Q: The target is a DUF86 domain-containing protein from Methanobacteriaceae, possibly just one domain of it: MSDNKSNSAKNELPPISPEALSSFQENSTTLIKETVSRSLKHYHEVEHHGENAPQILTTGLEFTTKMLEAAMSMGEVSLLEDELKWAKDRLPHDGVKMKQVLHRFKIYRDVIQETLPSEYATEITAFMDWMINYQQAMIE

The starting binder is a nanobody: QVQLVETGGGLVQPGGSLRLSCTASGFTFSRYMATWYRQAPGKQRELVAVIMSDGRRANYTDSVRGRFTISRDNTKNMVYLQMNSLKPEDTAVYYCNVLTGSSWGQGTQVTVSS

Computed backbone of the complex, before any changes:
């Protein structure tokens, strides 16, 4: 499928279905909670906040969830691109490593795939895979 | 408790301008990005614009890019939408939103008609 998309840029994704969007919105608290739980097992290195790590991760995932919802509603990965570029410029000042963010995105993708009905999860993880690939490229 | 109040809507002719305002309370406003949505009669609510928490970056749906400008004033807990070159298809109730899972405000009606 390397050259057959006539109506879109190679990095464009269509808006997700209303049903997938509703499923994502209805489950967002569960998605965030489970992602935080798994992240705490893998991101033991949140140093300045051993006891504040759950809150810090939750707030970060609430931001990620809002941006993902917006991008999926609009069919606009450029919104995600802007967020990730801005975060790249800011993360060193906040002591947050880009690899930690990448690991969190991968966990969030797995939680989405495991929690939502598979047909809706497919639409949503297409956006998450785009985010993961973009974040990976910025690190490399 | 998060509360959002939208104001500034009205009736304008095509090509006109309006400036919408959103007052946010009940949370630390400057920590969160802000969004404007709109809902036309018989249609689903759609995202119009987003602005980063510090106000430095914004993005827009294609139908309003170049005509609408989102901005914020974190000292006043305000979000704004400047709407220029208004078209009949911009007719909708406009809502601001800040947090995933926040209650929606009442919105403000924008009507563009000759």
């Amino acid at each position: 499928m390397s050259d057959n998309k006539s109506n879109s840029a190679k990095n464009e994704l269509p808006p997700i279905s209303p049903e997938a969007l509703s499923s994502f919105q209805e489950n967002s608290t569960t998605l965030i909670k489970e992602t935080v739980s798994r992240s705490l097992k893998h991101y033991h290195e949140v140093e300045h906040h051993g006891e504040n790590a759950p809150q810090i991760l939750t707030t970060g995932l609430e931001f990620t969830t809002k941006m993902l919802e917006a991008a999926m509603s609009m069919g606009e990965v450029s919104l995600l691109e802007d967020e990730l570029k801005w975060a790249k410029d800011r993360l060193p000042h906040d002591g947050v490593k880009m690899k930690q963010v990448l690991h969190r995105f991968k966990i969030y993708r797995d939680v989405i795939q495991e929690t939502l009905p598979s047909e809706y999860a497919t639409e949503i993880t297409a956006f998450m895979d785009w985010m993961i690939n973009y974040q990976q490229a910025m690190i490399e | 408790q998060v509360q959002l109040v939208e104001t500034g809507g009205g009736l304008v002719q095509p090509g006109g301008s309006l400036r919408l305002s959103c007052t946010a309370s009940g949370f630390t406003f400057s920590r969160y990005m802000a969004t404007w949505y709109r809902q036309a009669p018989g249609k689903q609510r759609e995202l119009v614009a987003v602005i980063m928490s510090d106000g430095r970056r914004a993005n827009y749906t294609d139908s309003v890019r170049g005509r609408f400008t989102i901005s914020r004033d974190n000292t006043k807990n305000m979000v704004y939408l400047q709407m220029n070159s208004l078209k009949p298809e911009d007719t909708a109730v406009y809502y601001c939103n800040v947090l995933t899972g926040s209650s929606w405000g009442q919105g403000t009606q924008v009507t563009v008609s000759s």

How does it sit on the target?

A: Mostly against helices. With sequential numbering rather than an antibody scheme, CDR1 residue Y32 rests on target F63, and M33 on target K66 and M67. In CDR2, V50 and N59 meet target L79, and R57 forms a salt bridge with target D82. In CDR3, N97 hydrogen-bonds to target K66. Framework L47 covers target A70 and M74, while binder D62 lies near the similarly charged target E76. However plausible, all these structures and binding effects are computed, not measured.

Q: Does Y32F make the binder less sticky toward the target?

A: Yes, less sticky in the prediction. Binder Y32 lies against target F63, and the variant has no reliable pose. Phenylalanine keeps the ring, so the missing hydroxyl may matter, though the contacts don't show why.

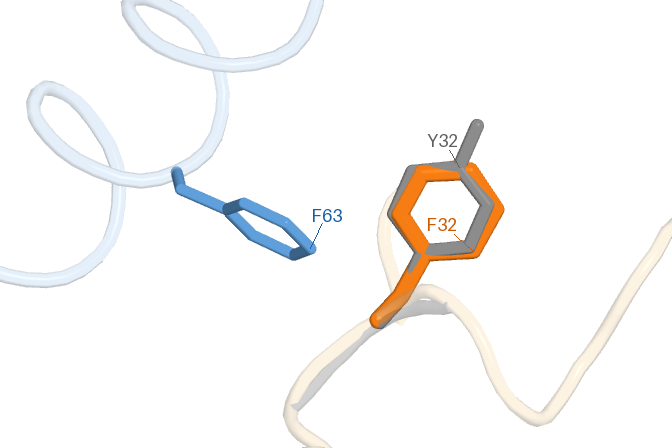
Y32F overlaid on the parent pose near target F63, with the old side chain gray, the new one orange and target residues blue. Only one of the repeated predictions is pictured each time, with dashes for its possible hydrogen bonds; the discussion ignores those that don't recur across predictions.

Q: Verdict on R57Y?

A: Detrimental, as modelled. Tyrosine cannot reproduce arginine's salt bridge to target D82, a likely cost, although the variant's placement is uncertain.

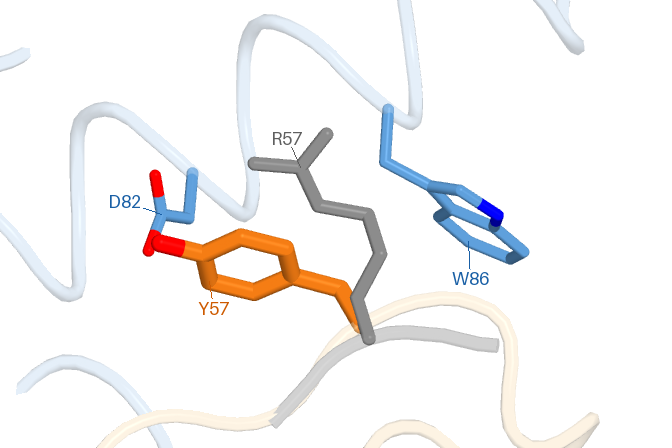
R57Y overlaid on the parent pose, beside target D82 and W86.

Q: Does R57V bind more strongly than the parent sequence?

A: No, predicted binding weakens, and no dependable pose emerges. A small branched residue fails as the aromatic one does, suggesting that target D82 favors a positive partner.

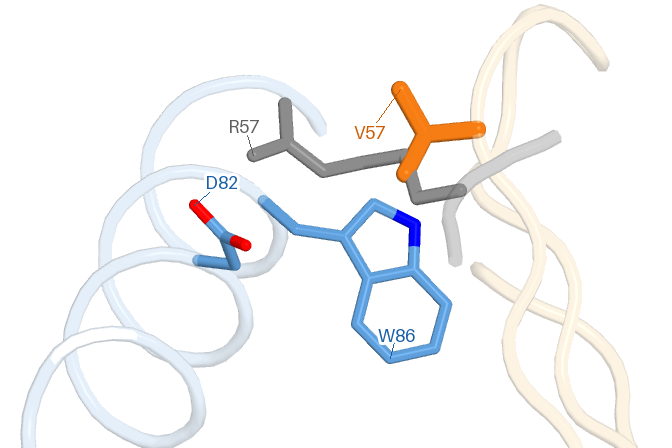
R57V beside target D82 and W86.

Q: Does T100W push affinity up or down?

A: Down, by computation. Binder T100 only grazes target S28, E62, T65 and K66. Tryptophan may be too bulky there, but without a trustworthy pose that remains a guess.

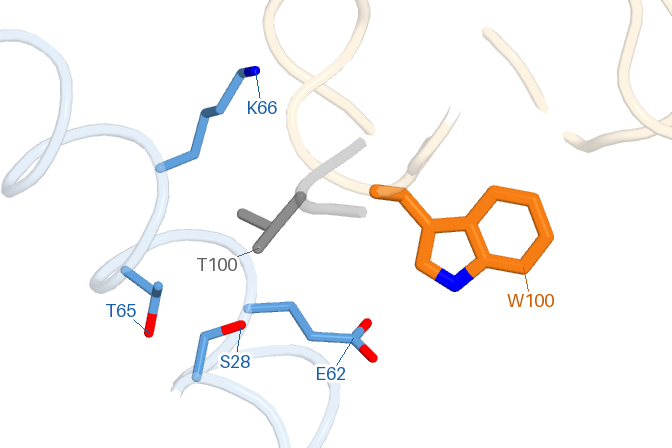
T100W overlaid on the parent pose, among target S28, E62, T65 and K66.

Q: With M52E and V98L together, is the binder less sticky?

A: Yes, it is expected to be. Binder M52 brushes target E83 and W86, and binder V98 brushes target K66. The variant cannot be placed reliably. The new glutamate might repel target E83, but neither replacement can be blamed separately.

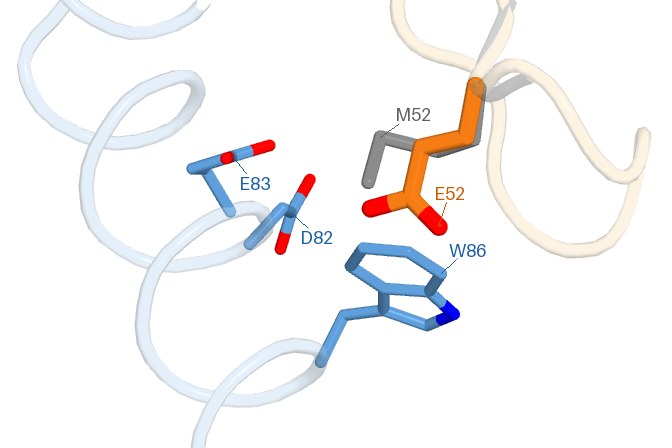
M52E overlaid on the parent pose, near target D82, E83 and W86.

Q: What is the verdict on M33F?

A: Predicted to be beneficial, so this becomes the parent sequence. Phenylalanine keeps methionine's contacts with target K66 and M67 and also reaches target F63 and E83. Its broad, rigid ring probably fills this partly hydrophobic surface better. Elsewhere, binder Y37 now leans on target E69.

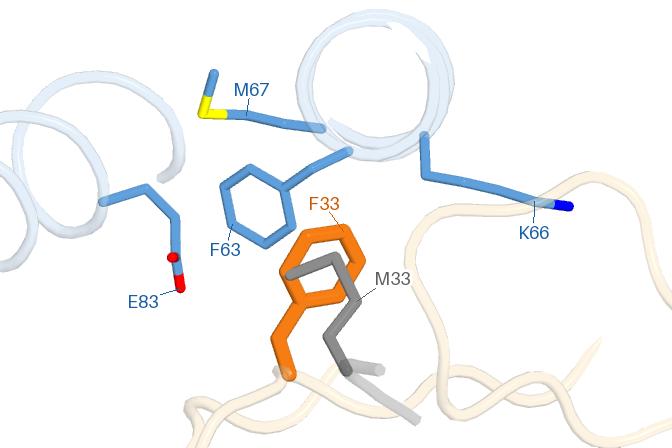
M33F among target F63, K66, M67 and E83.

Q: Does R57L bring stronger binding than this parent sequence?

A: No, modelled binding weakens. Here binder R57 hydrogen-bonds to target S78 as well as pairing with target D82. Leucine's side chain can do neither, and its position is unresolved. As with tyrosine and valine, a greasier surface seems no substitute for charge.

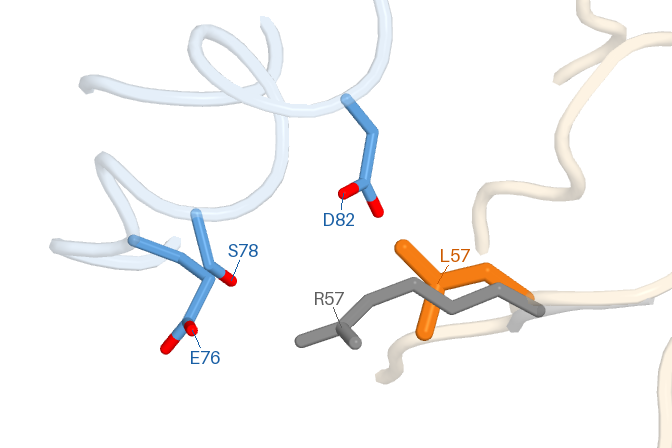
R57L overlaid on the parent pose, near target E76, S78 and D82.

Q: Which way does S53R move affinity?

A: Up, in the prediction, and the replacement is kept. Serine scarcely reaches target W86, whereas arginine lies against it and forms a salt bridge with target E83. A long cation plausibly suits an acid beside an aromatic ring. Binder F33 gains contact with target L79, and binder N59 a hydrogen bond to target E76, while binder Y32 and V50 lose their packing on target F63 and L79, respectively.

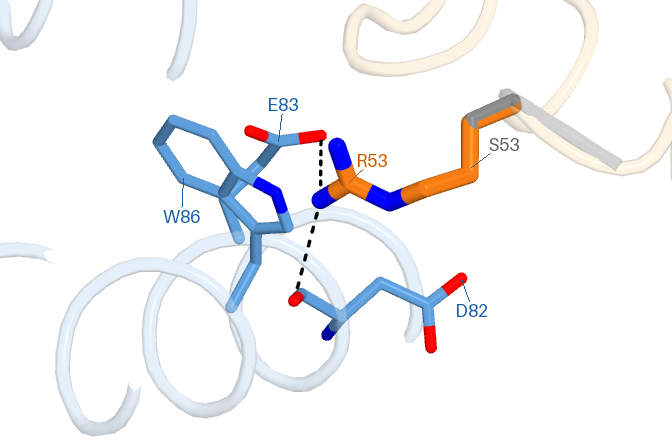
S53R near target D82, E83 and W86, with the earlier binder overlaid on the new pose.

Q: Do F33R and G101N make the binder less sticky?

A: Yes, far less, as computed. In the parent sequence, F33 nestles among target F63, M67, L79 and E83, and binder G101 makes a backbone hydrogen bond to target K66. The variant has no convincing pose. Burying a charge could hurt, as could losing glycine's flexibility, and this pair doesn't separate the two.

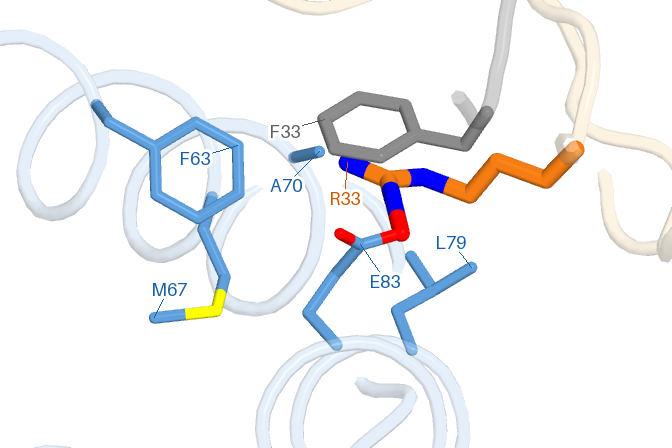
F33R among target F63, M67, A70, L79 and E83.

Q: Your verdict on R31E with S102N?

A: Beneficial, according to the prediction, and both carry forward. Binder position 31 still rests on target W86, but glutamate adds a salt bridge to target R90, which arginine would tend to repel. Binder S102 only skims target E62 and K66, while the longer asparagine presses against E62 and hydrogen-bonds to it. Either replacement, or both, could explain the gain.

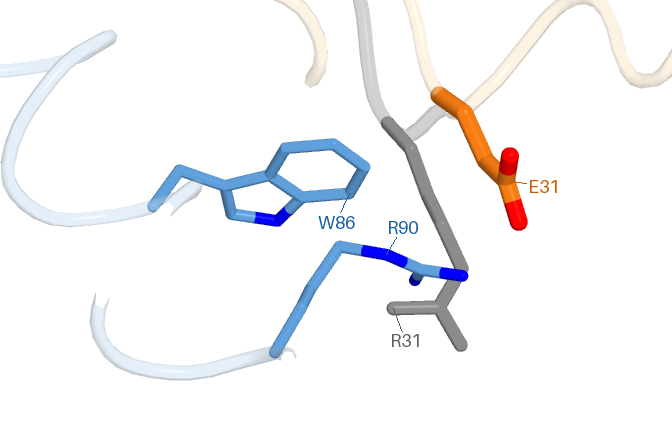
R31E beside target W86 and R90.

Q: Does combining R53V with R57Y strengthen binding?

A: No, predicted binding weakens greatly, leaving no credible pose. The binder gives up the arginines that pair with target E83 and D82, and R53 also supplies packing on target W86. Leaving those neighboring acids without their partners is a likely cause.

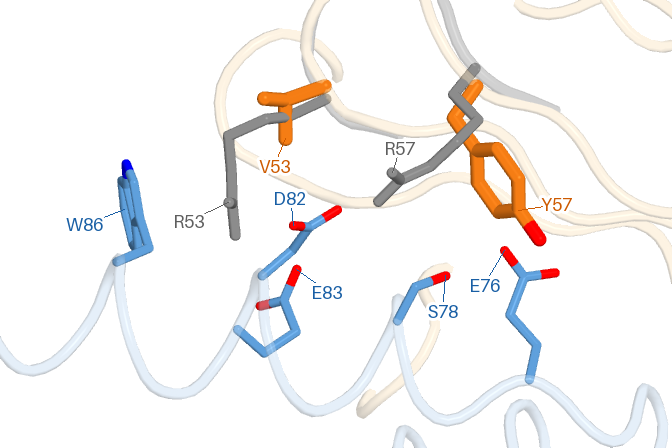
R53V and R57Y overlaid on the parent pose, near target E76, S78, D82, E83 and W86.

Q: Do L99F and G101I send affinity up or down?

A: Up, as modelled, and both join the parent sequence. Binder G101 has only glancing contact with target E62 and K66. Isoleucine packs against both and target T65, probably using their nonpolar portions, and its backbone hydrogen-bonds to that of E62. Binder position 99 stays loosely against target F63 and K66, now brushing T59 too. Binder Y32 regains target F63, and binder F33 adds contact with target A70 and a backbone hydrogen bond to target K66. The contacts change more at 101, but the credit cannot be divided.

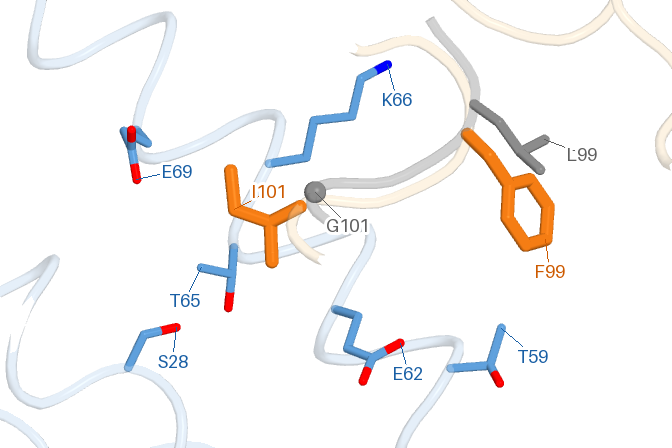
L99F and G101I with target S28, T59, E62, T65, K66 and E69.

Q: Is the variant with Y32Q and F99W less sticky?

A: Yes, predicted to be much less so. Binder W99 settles against target F63 and makes a backbone hydrogen bond to target K66, which also gains bonds from binder N97 and I101. However, glutamine at 32 holds no lasting contact where tyrosine meets target F63. Binder F33 loses target A70 and its bond to K66, and binder Q44 leaves target S22. New contacts apparently fail to offset the losses.

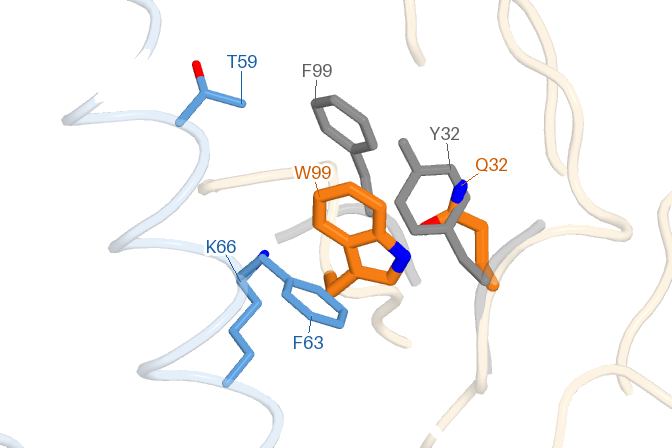
Y32Q and F99W near target T59, F63 and K66.

Q: And the verdict on R53S?

A: Strongly detrimental, by computation. Restoring serine removes the salt bridge to target E83 and the packing on target W86, with no stable contact in their place. This single reversal supports the inference that arginine's reach and charge matter here.

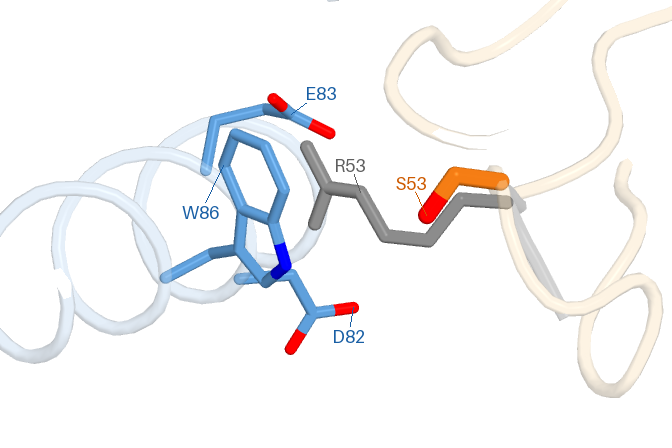
R53S beside target D82, E83 and W86.

Q: Does F33R alone give stronger binding than the parent sequence?

A: No, expected binding is far weaker. Arginine forms a salt bridge with target E83 and hydrogen-bonds to the backbone of target L79, but abandons the ring's contacts with target F63, K66, M67 and A70. The pose shifts. Binder N59 and F99 pick up target L79 and A70, while binder E31 loses its salt bridge to target R90, Y32 its packing on target F63, and Y37 its hydrogen bond to target E69. The ring seems to seat the wider interface.

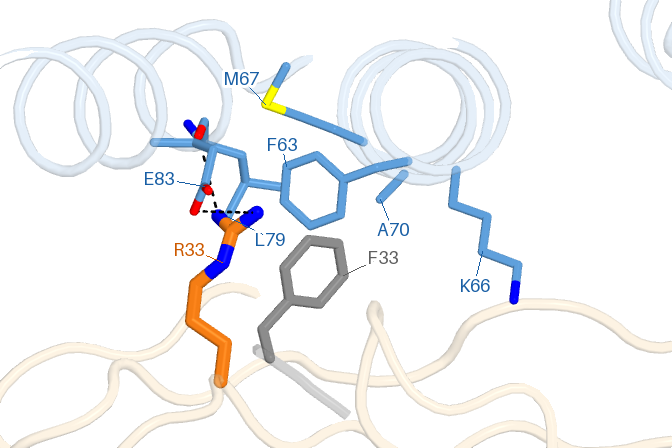
F33R with target F63, K66, M67, A70, L79 and E83.

Q: Would N97D with I101H raise or lower affinity?

A: Lower it, in the prediction. Aspartate turns binder N97's packing on target K66 into a salt bridge. Histidine, though, merely grazes that lysine, losing isoleucine's snug fit and backbone bond to target E62. Binder F33 also loses target K66 and A70, while binder M52 gains target E76. Lost packing may outweigh the new charge pair, but neither replacement is isolated.

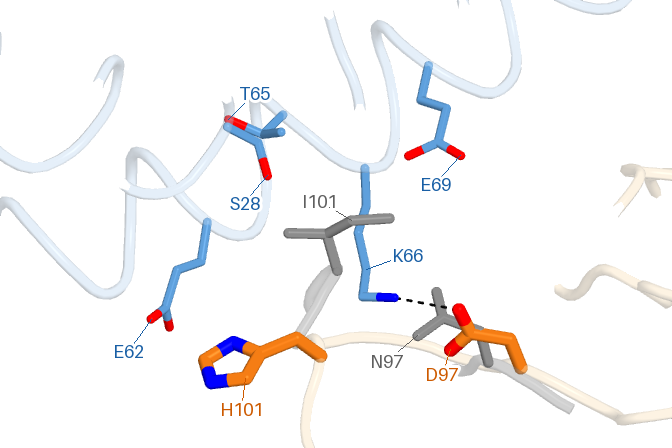
N97D and I101H near target S28, E62, T65, K66 and E69.

Q: Does the binder become less sticky with Y32K?

A: Yes, far less, as modelled. Lysine finds no steady partner where tyrosine lies on target F63. Binder F99 now meets that ring, but binder F33 loses target A70 and its bond to target K66, and binder R45 stops packing on target Q25. Together with the phenylalanine and glutamine variants, this suggests that both tyrosine's ring and its hydroxyl are useful.

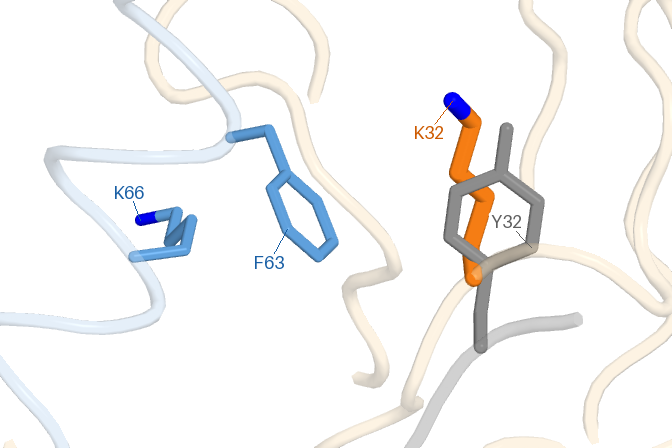
Y32K beside target F63 and K66.

Q: Which design comes out best overall?

A: The one carrying R31E, M33F, S53R, L99F, G101I and S102N. It is predicted to bind far better than the start, with a confidently modelled interface: QVQLVETGGGLVQPGGSLRLSCTASGFTFSEYFATWYRQAPGKQRELVAVIMRDGRRANYTDSVRGRFTISRDNTKNMVYLQMNSLKPEDTAVYYCNVFTINSWGQGTQVTVSS

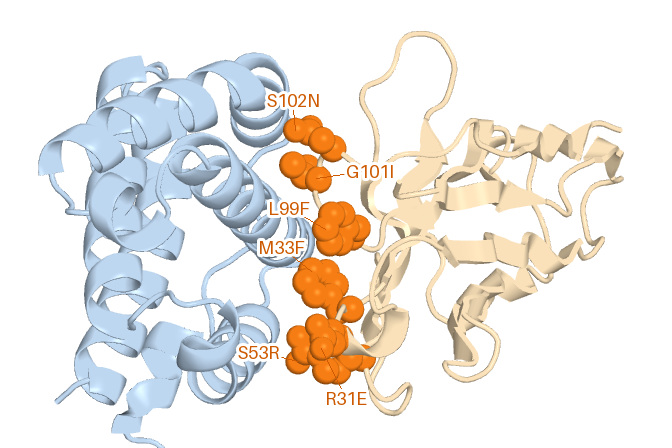
The final complex, with the target pale blue, the binder pale orange and side chains that differ from the start as orange spheres.

Q: What does this target want from a binder?

A: The predictions favor an aromatic center, with binder F33 against target F63, M67, A70 and L79, and tyrosine beside it at 32. Around that they favor complementary charges: binder R53 for target E83 and neighboring W86, binder R57 for target D82, and possibly binder E31 for target R90. In CDR3, hydrophobic I101 and polar N102 appear to suit the target helix around E62, though each comes with another replacement. The framework contributes too, with L47 on target A70 and M74, and Y37 and R45 at target E69.

The predictions disfavor arginine at binder position 33, replacing the tyrosine at 32, removing the positive charge at 53 or 57, and tryptophan at 100. They also suggest avoiding any new salt bridge that comes at the expense of the central packing.